# Mutations in an antibody Fv directed at a resolvase HTH domain-containing protein

The starting design is an antibody Fv modelled against helices and an adjoining loop of a resolvase HTH domain-containing protein from Alphaproteobacteria.

Target: MTQYDPAPAIALIASIQTQLDRLKALVQTSQATPDPKDARNKLPDGKLTPRGVEVCYRLFDAGKTRYAVSEAMGISYGAATYRYGAWEKEGGPDREKQPLA

Starting design: VH: DVQLQESGPSLVKPSQTLSLTCSVTGDSITGDEWSWIRKFPGNRLEYMGYVANNGITYYNPSLKSRISITRDTSKNQYYLDLNSVTTEDTATYYCANTKKFYWGQGTLVTVSA VL: DIVLTQSPATLSVTPGNSVSLSCRASQSIDSNLHWYQQKSHESPRLLIKAASTLASGIPSRFSGSGSGTDFTLSINSVETEDFGMYFCQQADSLPLTFGGGTKLEIK

This is the structural model for those sequences.
């Protein structure tokens, strides 16, 4: 008897997924130079999010001092020192970079 | 009072290793970055590198891996080794903490045959 | 490396007059610039930290200004003890770098 045809709905789902992928790529391209003051970099208590950790590491990749990183990201010198040690252990500038999300 | 004091030979022959000691009193070297900086004839200053917490180091790429900076926290001392020196390494060498702005008095090291 | 260009190389001044010393960075260093005085056979002495903060024990006739790439050290009413070399140093990026210096001499 009558069959519901899901093909239009599946096509719409695929189109939405494609548009979301395109939007993600546009956002990532617009953030080629990440903002150290971006609110997404820190939790309300001031600890770095995973995004903030990667932003911190990209500043070290660029050669920024622990002093400059602490000022730019609004973290203590001790936190920047910890992050620098972790950055080196992960491979420094040759580490596997994480996406900013 | 925090005091940094450089010690070591004032004359080193080409191809040898220049070795200096910085003795620190009044502060612990276990924190911060503890640096070596040199001043060439003609007043050009060059940042050489540092040793920091947990023994983490940074070396100026201009020194082409000839440099080693180490520390002994039990003596509150840190050290500079510069390998394969030439007459171009003749300079006044300073130990320094560039975060707290401590400087030693400097020691002139002449590299001459 | 970040290049710091100081000008003039030599500045002759009569005591009592005011002077300004320039330091220009090859790229933005925000306010991560320090000024030092160094007299013959002495270690550097911090004058100004972070572009504009007067260091402890430094006379108020010294001041600093600027951000980004252009920085100025000002000395109001130069005194005879002020002659010597003045260096800027950037603390933004490794390796730390220094300017070539300005010699302040009494006219």
């Amino acid at each position: 008897m009558t069959q519901y045809d899901p093909a239009p709905a599946i096509a719409l789902i695929a189109s939405i997924q494609t548009q979301l992928d395109r939007l993600k790529a546009l956002v990532q391209t617009s953030q080629a130079t990440p903002d150290p003051k971006d609110a997404r970099n820190k939790l309300p208590d001031g600890k770095l999010t995973p995004r903030g950790v990667e932003v911190c590491y990209r500043l070290f990749d660029a050669g920024k001092t622990r002093y400059a990183v602490s000022e730019a990201m609004g973290i203590s010198y001790g936190a920047a020192t910890y992050r620098y040690g972790a950055w080196e252990k992960e491979g420094g500038p040759d580490r596997e970079k994480q996406p900013l999300a | 009072d925090v005091q940094l004091q450089e010690s070591g030979p004032s004359l080193v022959k080409p191809s040898q290793t220049l070795s200096l000691t910085c003795s620190v009193t009044g502060d612990s070297i276990t924190g911060d970055e503890w640096s070596w900086i040199r001043k060439f004839p003609g007043n050009r200053l060059e940042y050489m590198g540092y040793v920091a917490n947990n023994g983490i180091t940074y070396y100026n790429p201009s020194l082409k891996s000839r440099i080693s900076i180490t520390r002994d926290t039990s003596k509150n001392q840190y050290y500079l080794d510069l390998n394969s020196v030439t007459t171009e390494d003749t300079a006044t060498y300073y130990c320094a903490n560039t975060k707290k702005f401590y400087w030693g008095q400097g020691t002139l090291v002449t590299v001459s045959a | 490396d970040i290049v710091l260009t100081q000008s003039p190389a030599t500045l002759s001044v009569t005591p009592g007059n005011s002077v300004s010393l320039s330091c220009r960075a090859s790229q933005s260093i925000d306010s991560n610039l320090h000024w030092y005085q160094q007299k013959s056979h002495e270690s550097p002495r911090l004058l100004i930290k972070a572009a504009s903060t007067l260091a402890s024990g430094i006379p108020s006739r010294f001041s600093g200004s600027g951000s980004g790439t252009d920085f100025t050290l000002s000395i109001n009413s130069v005194e005879t003890e002020d002659f010597g070399m003045y260096f800027c140093q950037q603390a933004d990026s490794l390796p730390l770098t220094f300017g070539g210096g300005t010699k302040l001499e009494i006219k």

All structures and binding outcomes here are computed, not measured. Numbering is sequential along each chain, with antibody residues labelled heavy or light.

Heavy Glu33 forms a salt bridge with target Arg66 and a hydrogen bond to target Tyr77, and heavy Asn53 hydrogen-bonds to the same arginine. Heavy Ile56 rests on target Tyr84, heavy Lys99 on target Tyr77, and light Asn32 on target Tyr67. In CDR-L3, light Ala91, Asp92 and Leu94 make backbone hydrogen bonds to the target's Gly63–Thr65 loop. Each mutant is compared with its parent, the best design up to that point.

## 1. Light D92Q

Light D92Q probably leaves the antibody binding less tightly. Light Asp92 lies against target Lys64, forms a salt bridge with it and shares a backbone hydrogen bond with target Thr65. Neutral glutamine may give up the charge pairing without compensation, although the mutant cannot be placed reliably. Aspartate stays.

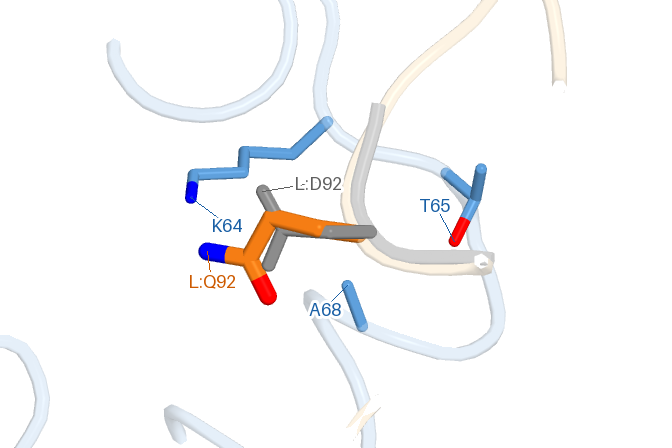
Light D92Q overlaid on the parent's pose, with the old side chain gray, the new one orange, and target Lys64, Thr65 and Ala68 blue. The close-ups each come from a single predicted structure, whose polar contacts are dashed; a bond that most other predictions lack is treated as absent in the text.

## 2. Light D92T

The light D92T mutant is classed by prediction as affinity-reducing and is dropped. Its binding geometry is uncertain. Threonine cannot form the salt bridge to target Lys64, and it is perhaps too small to offer much packing in exchange.

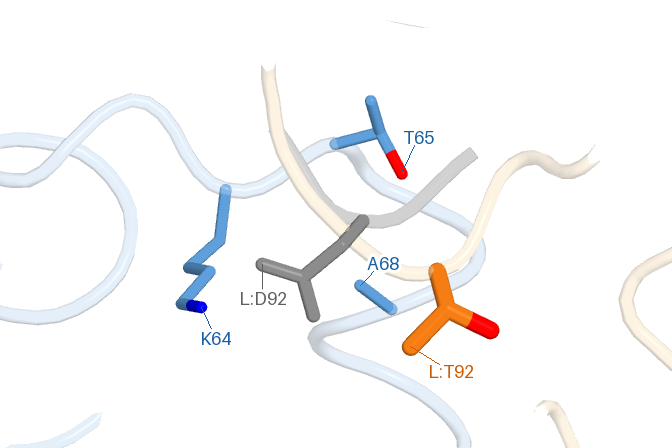
Light D92T beside target Lys64, Thr65 and Ala68.

## 3. Light S93G

With light S93G in place, predicted binding falls. Light Ser93 only grazes target Gly63, Lys64 and Thr65, and the mutant has no dependable pose, so contacts do not explain the loss. Glycine may loosen a loop that binds through its backbone. Serine is retained.

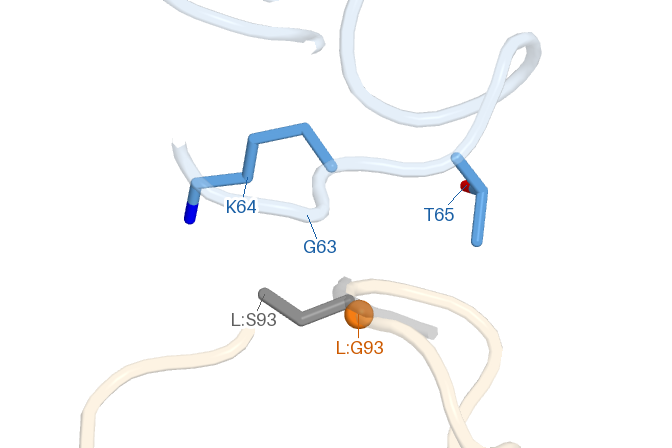
Light S93G beside target Gly63, Lys64 and Thr65.

## 4. Heavy I56P

In the heavy I56P mutant, the modelled hold on the target is about the same. Heavy Ile56, in CDR-H2, leans on target Tyr84. Whether proline preserves this nonpolar contact is unclear, because the mutant's placement is uncertain. The parent is kept.

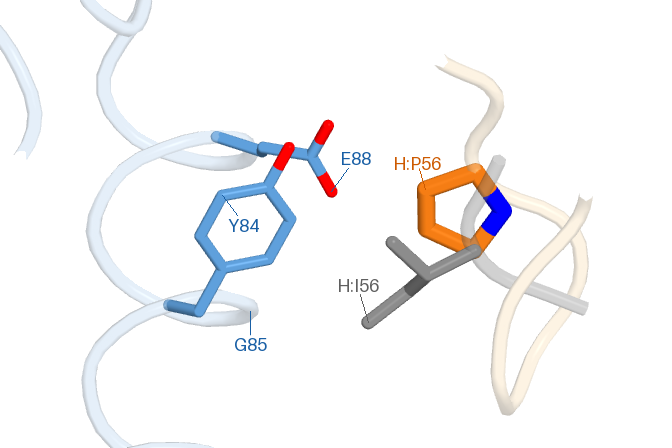
Heavy I56P with target Tyr84, Gly85 and Glu88.

## 5. Heavy A52S

Heavy A52S is predicted to improve binding. Alanine at this CDR-H2 position scarcely reaches target Arg66, whereas serine hydrogen-bonds to it. Heavy Tyr50 also gains a hydrogen bond and packing with that arginine. A small hydroxyl group appears to suit this polar patch, and the mutant becomes the parent.

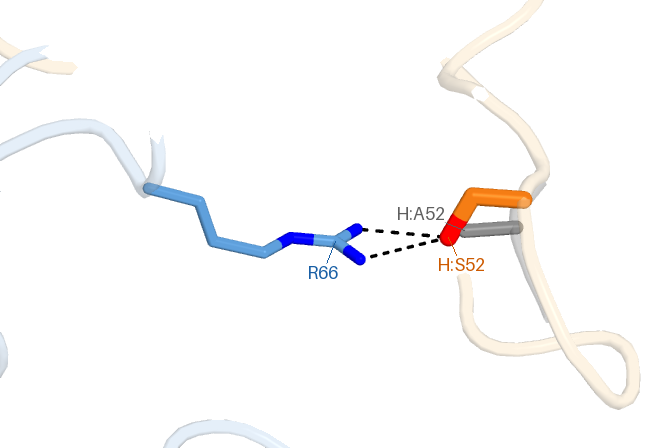
Heavy A52S next to target Arg66.

## 6. Light L94I

Light L94I renders the antibody neither clearly more nor less potent in predicted binding. Packing moves from target Thr65 to Gly63, while the backbone hydrogen bond to Gly63 persists. That bond may matter more than the branching of the side chain. Leucine stays.

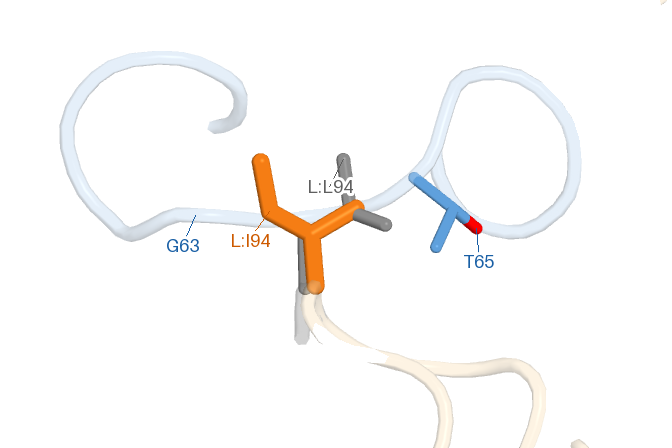
Light L94I with target Gly63 and Thr65.

## 7. Heavy T57I + light D92K

Heavy T57I + light D92K probably leaves the antibody binding far less tightly. Heavy Thr57 only brushes target Tyr84 and Glu88, while light Asp92 pairs with target Lys64. Repulsion between two lysines is a plausible cause, but no reliable pose emerges and neither mutation is tested alone. Both are discarded.

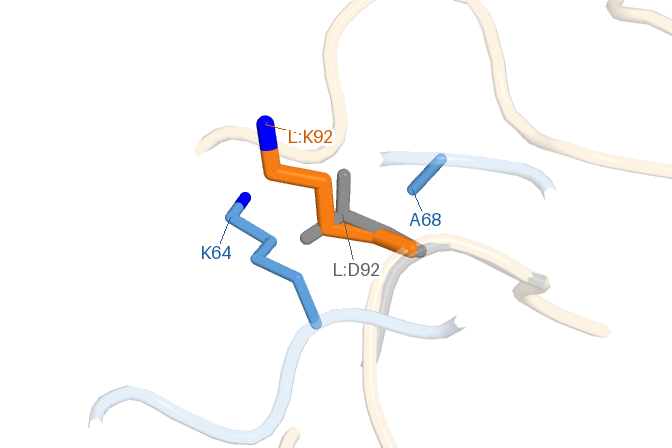
Light D92K overlaid on the parent's pose, with target Lys64 and Ala68.

## 8. Heavy K99Y

The heavy K99Y mutant is computed to be affinity-enhancing. Lysine at this CDR-H3 position packs only against target Tyr77. Tyrosine lies against target Thr65, Arg66, Tyr67 and Tyr77 and adds a backbone hydrogen bond to Tyr67, suggesting that a broad ring fills this partly aromatic surface better.

The pose also shifts. Heavy Asp32 takes over the salt bridge to target Arg66 from heavy Glu33, which leaves target Arg66 and Tyr77 to pack and hydrogen-bond with target Tyr84. The mutation is carried forward.

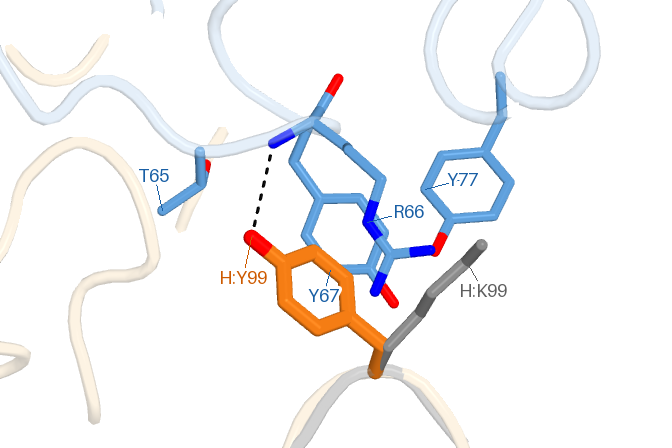
Heavy K99Y, with the parent overlaid on the new pose, among target Thr65, Arg66, Tyr67 and Tyr77.

## 9. Heavy I56R

With heavy I56R in place, predicted binding stays roughly level. In the shifted pose, heavy Ile56 rests on target Glu88. Arginine keeps that contact, reaches target Trp87 and hydrogen-bonds to target Tyr84. The cost of ordering a long, charged side chain may offset these additions. The parent is unchanged.

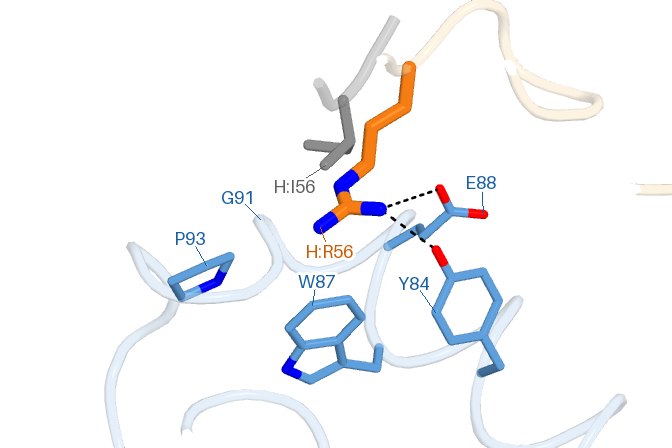
Heavy I56R with target Tyr84, Trp87, Glu88, Gly91 and Pro93.

## 10. Heavy S52N

In the heavy S52N mutant, the computed hold on the target is weaker. Heavy Ser52 now hydrogen-bonds to target Glu88; asparagine does too, and heavy Asn54 joins it. However, packing is lost between heavy Glu33 and target Tyr84, and between light Asp30 and target Glu71. The larger amide may unsettle the wider fit. Serine stays.

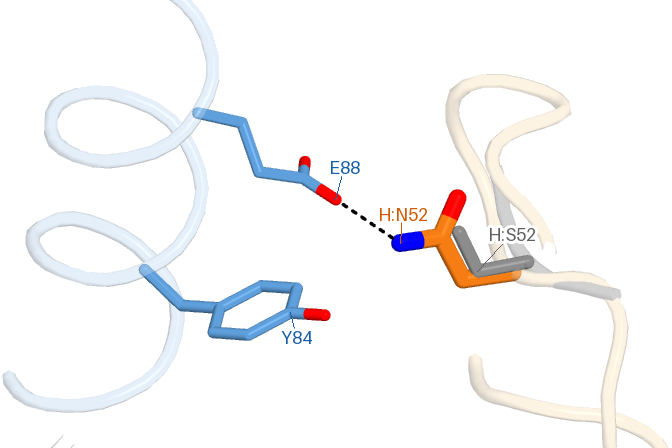
Heavy S52N, with the parent overlaid on the new pose, near target Tyr84 and Glu88.

## 11. Light D92Y

Light D92Y is expected to improve binding. Tyrosine gives up the salt bridge to target Lys64 but packs against target Lys64 and Ala68, keeping the backbone bond to Thr65. Light Ser31 gains a hydrogen bond to target Glu71, and light Ser93 settles against target Lys64. The ring apparently repays the lost charge in a way that glutamine and threonine do not in the starting design. This mutant becomes the parent.

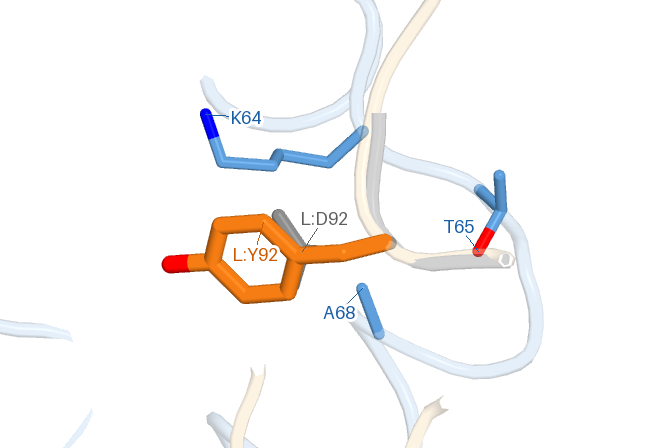
Light D92Y beside target Lys64, Thr65 and Ala68.

## 12. Heavy Y99L + light S93G

Heavy Y99L + light S93G renders the antibody much less potent in predicted binding, with no trustworthy pose. Heavy Tyr99 spans target Thr65 to Tyr67 and Tyr77 and hydrogen-bonds to the Arg66 backbone; leucine lacks both its ring and its hydroxyl. Glycine removes the side chain of light Ser93, which adjoins target Lys64. Either loss could contribute, and neither mutation is kept.

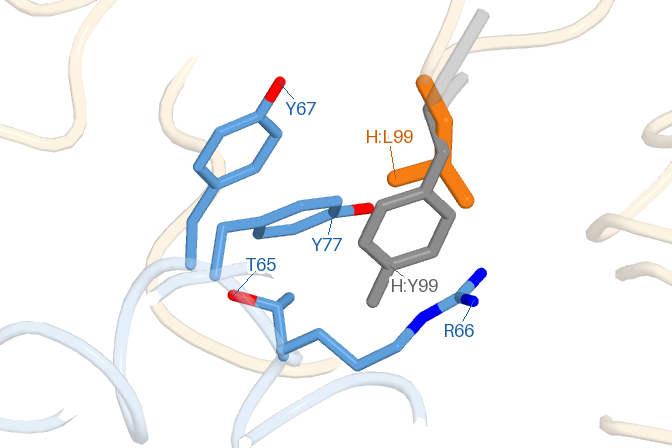
Heavy Y99L among target Thr65, Arg66, Tyr67 and Tyr77.

## 13. Heavy I56R + light A91M

Heavy I56R + light A91M probably leaves the antibody binding more tightly. Where isoleucine meets only target Glu88, heavy Arg56 again adds target Tyr84 and Trp87, now with a salt bridge to Glu88. Light Met91 keeps alanine's backbone bond to target Thr65 and packs against Thr65 and Tyr67, while light Asn32 loses its packing on that tyrosine.

Heavy I56R alone is about neutral in an earlier parent, which points to methionine or the combination, but light A91M is never isolated. Both are carried forward.

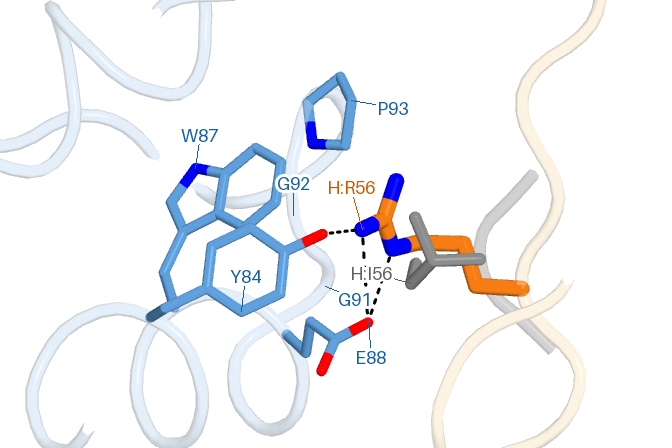
Heavy I56R with target Tyr84, Trp87, Glu88, Gly91, Gly92 and Pro93.

## 14. Light Y92D

The light Y92D reversion is classed by prediction as strongly affinity-reducing. Aspartate restores the salt bridge to target Lys64 but loses target Ala68. Heavy Glu33 leaves its hydrogen bond with target Tyr84 and replaces heavy Asp32 at target Arg66. Heavy Ser52 loses its bond to target Glu88, and light His34 meets target Tyr67. Light Tyr92 thus seems to steady the whole interface, and it stays.

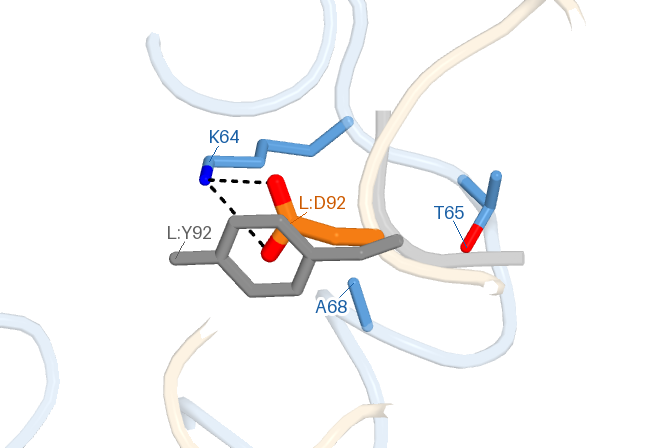
Light Y92D beside target Lys64, Thr65 and Ala68.

## 15. Heavy Y99W + light Y92E

With heavy Y99W + light Y92E in place, predicted binding falls sharply. Heavy Trp99 still touches target Tyr67 and Tyr77 but loses tyrosine's hydrogen bonds and its packing on target Thr65 and Arg66. Light Glu92 trades packing on target Ala68 for a salt bridge to Lys64. Surrounding contacts rearrange as in light Y92D, so tryptophan cannot be assigned the blame alone. Both are rejected.

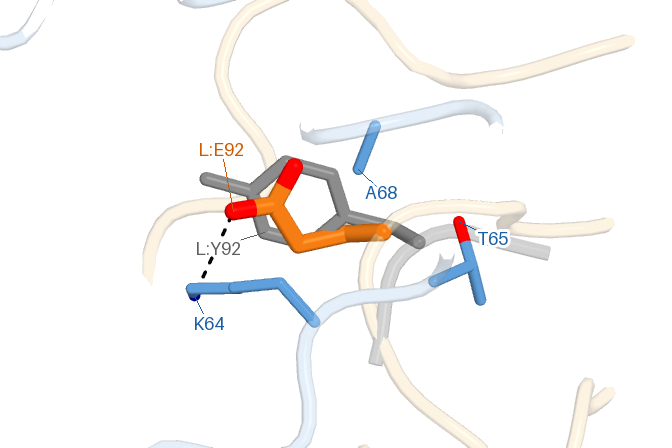
Light Y92E beside target Lys64, Thr65 and Ala68.

## 16. Heavy R56I + heavy F101V

In the heavy R56I + heavy F101V mutant, the modelled hold is weaker. Isoleucine still rests on target Glu88 but forfeits the salt bridge and the contacts with target Tyr84 and Trp87. Heavy Phe101 skims target Tyr67, whereas valine makes no lasting target contact. Losing arginine is the more visible cause, though phenylalanine may support CDR-H3. The parent is kept.

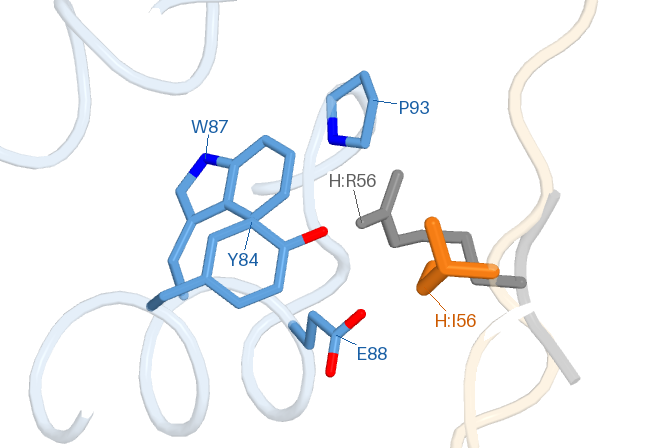
Heavy R56I with target Tyr84, Trp87, Glu88 and Pro93.

## What the target wants from a binder

The best design is mutant 13, carrying heavy A52S + I56R + K99Y and light A91M + D92Y. It is predicted to bind far better than the starting design, with a confidently modelled interface.

Final design: VH: DVQLQESGPSLVKPSQTLSLTCSVTGDSITGDEWSWIRKFPGNRLEYMGYVSNNGRTYYNPSLKSRISITRDTSKNQYYLDLNSVTTEDTATYYCANTYKFYWGQGTLVTVSA VL: DIVLTQSPATLSVTPGNSVSLSCRASQSIDSNLHWYQQKSHESPRLLIKAASTLASGIPSRFSGSGSGTDFTLSINSVETEDFGMYFCQQMYSLPLTFGGGTKLEIK

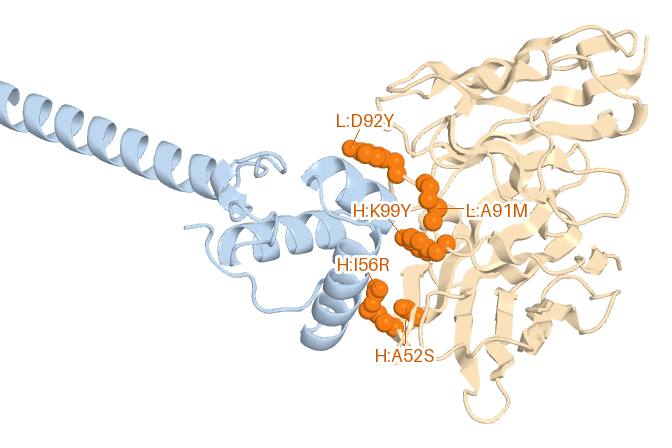
The final complex, with the target pale blue, the antibody pale orange and side chains that differ from the start as orange spheres.

The predictions favor tyrosine at heavy 99, covering target Thr65 to Tyr67 and Tyr77, and at light 92, covering target Lys64 and Ala68. They also favor a small hydroxyl at heavy 52 and, taken together, arginine at heavy 56 facing target Glu88 and methionine at light 91 against target Tyr67. Supporting these, acidic heavy Asp32 pairs with target Arg66, heavy Glu33 and Tyr50 hydrogen-bond to target Tyr84, and light Ser31 and Asn32 do so to target Glu71. The CDR-L3 backbone holds the target's Gly63–Thr65 loop.

The predictions disfavor glutamine, threonine or a return to aspartate at light 92, glycine at light 93 and asparagine at heavy 52. Lysine or glutamate at light 92 and leucine or tryptophan at heavy 99 also look best avoided, although that evidence comes only from double mutants.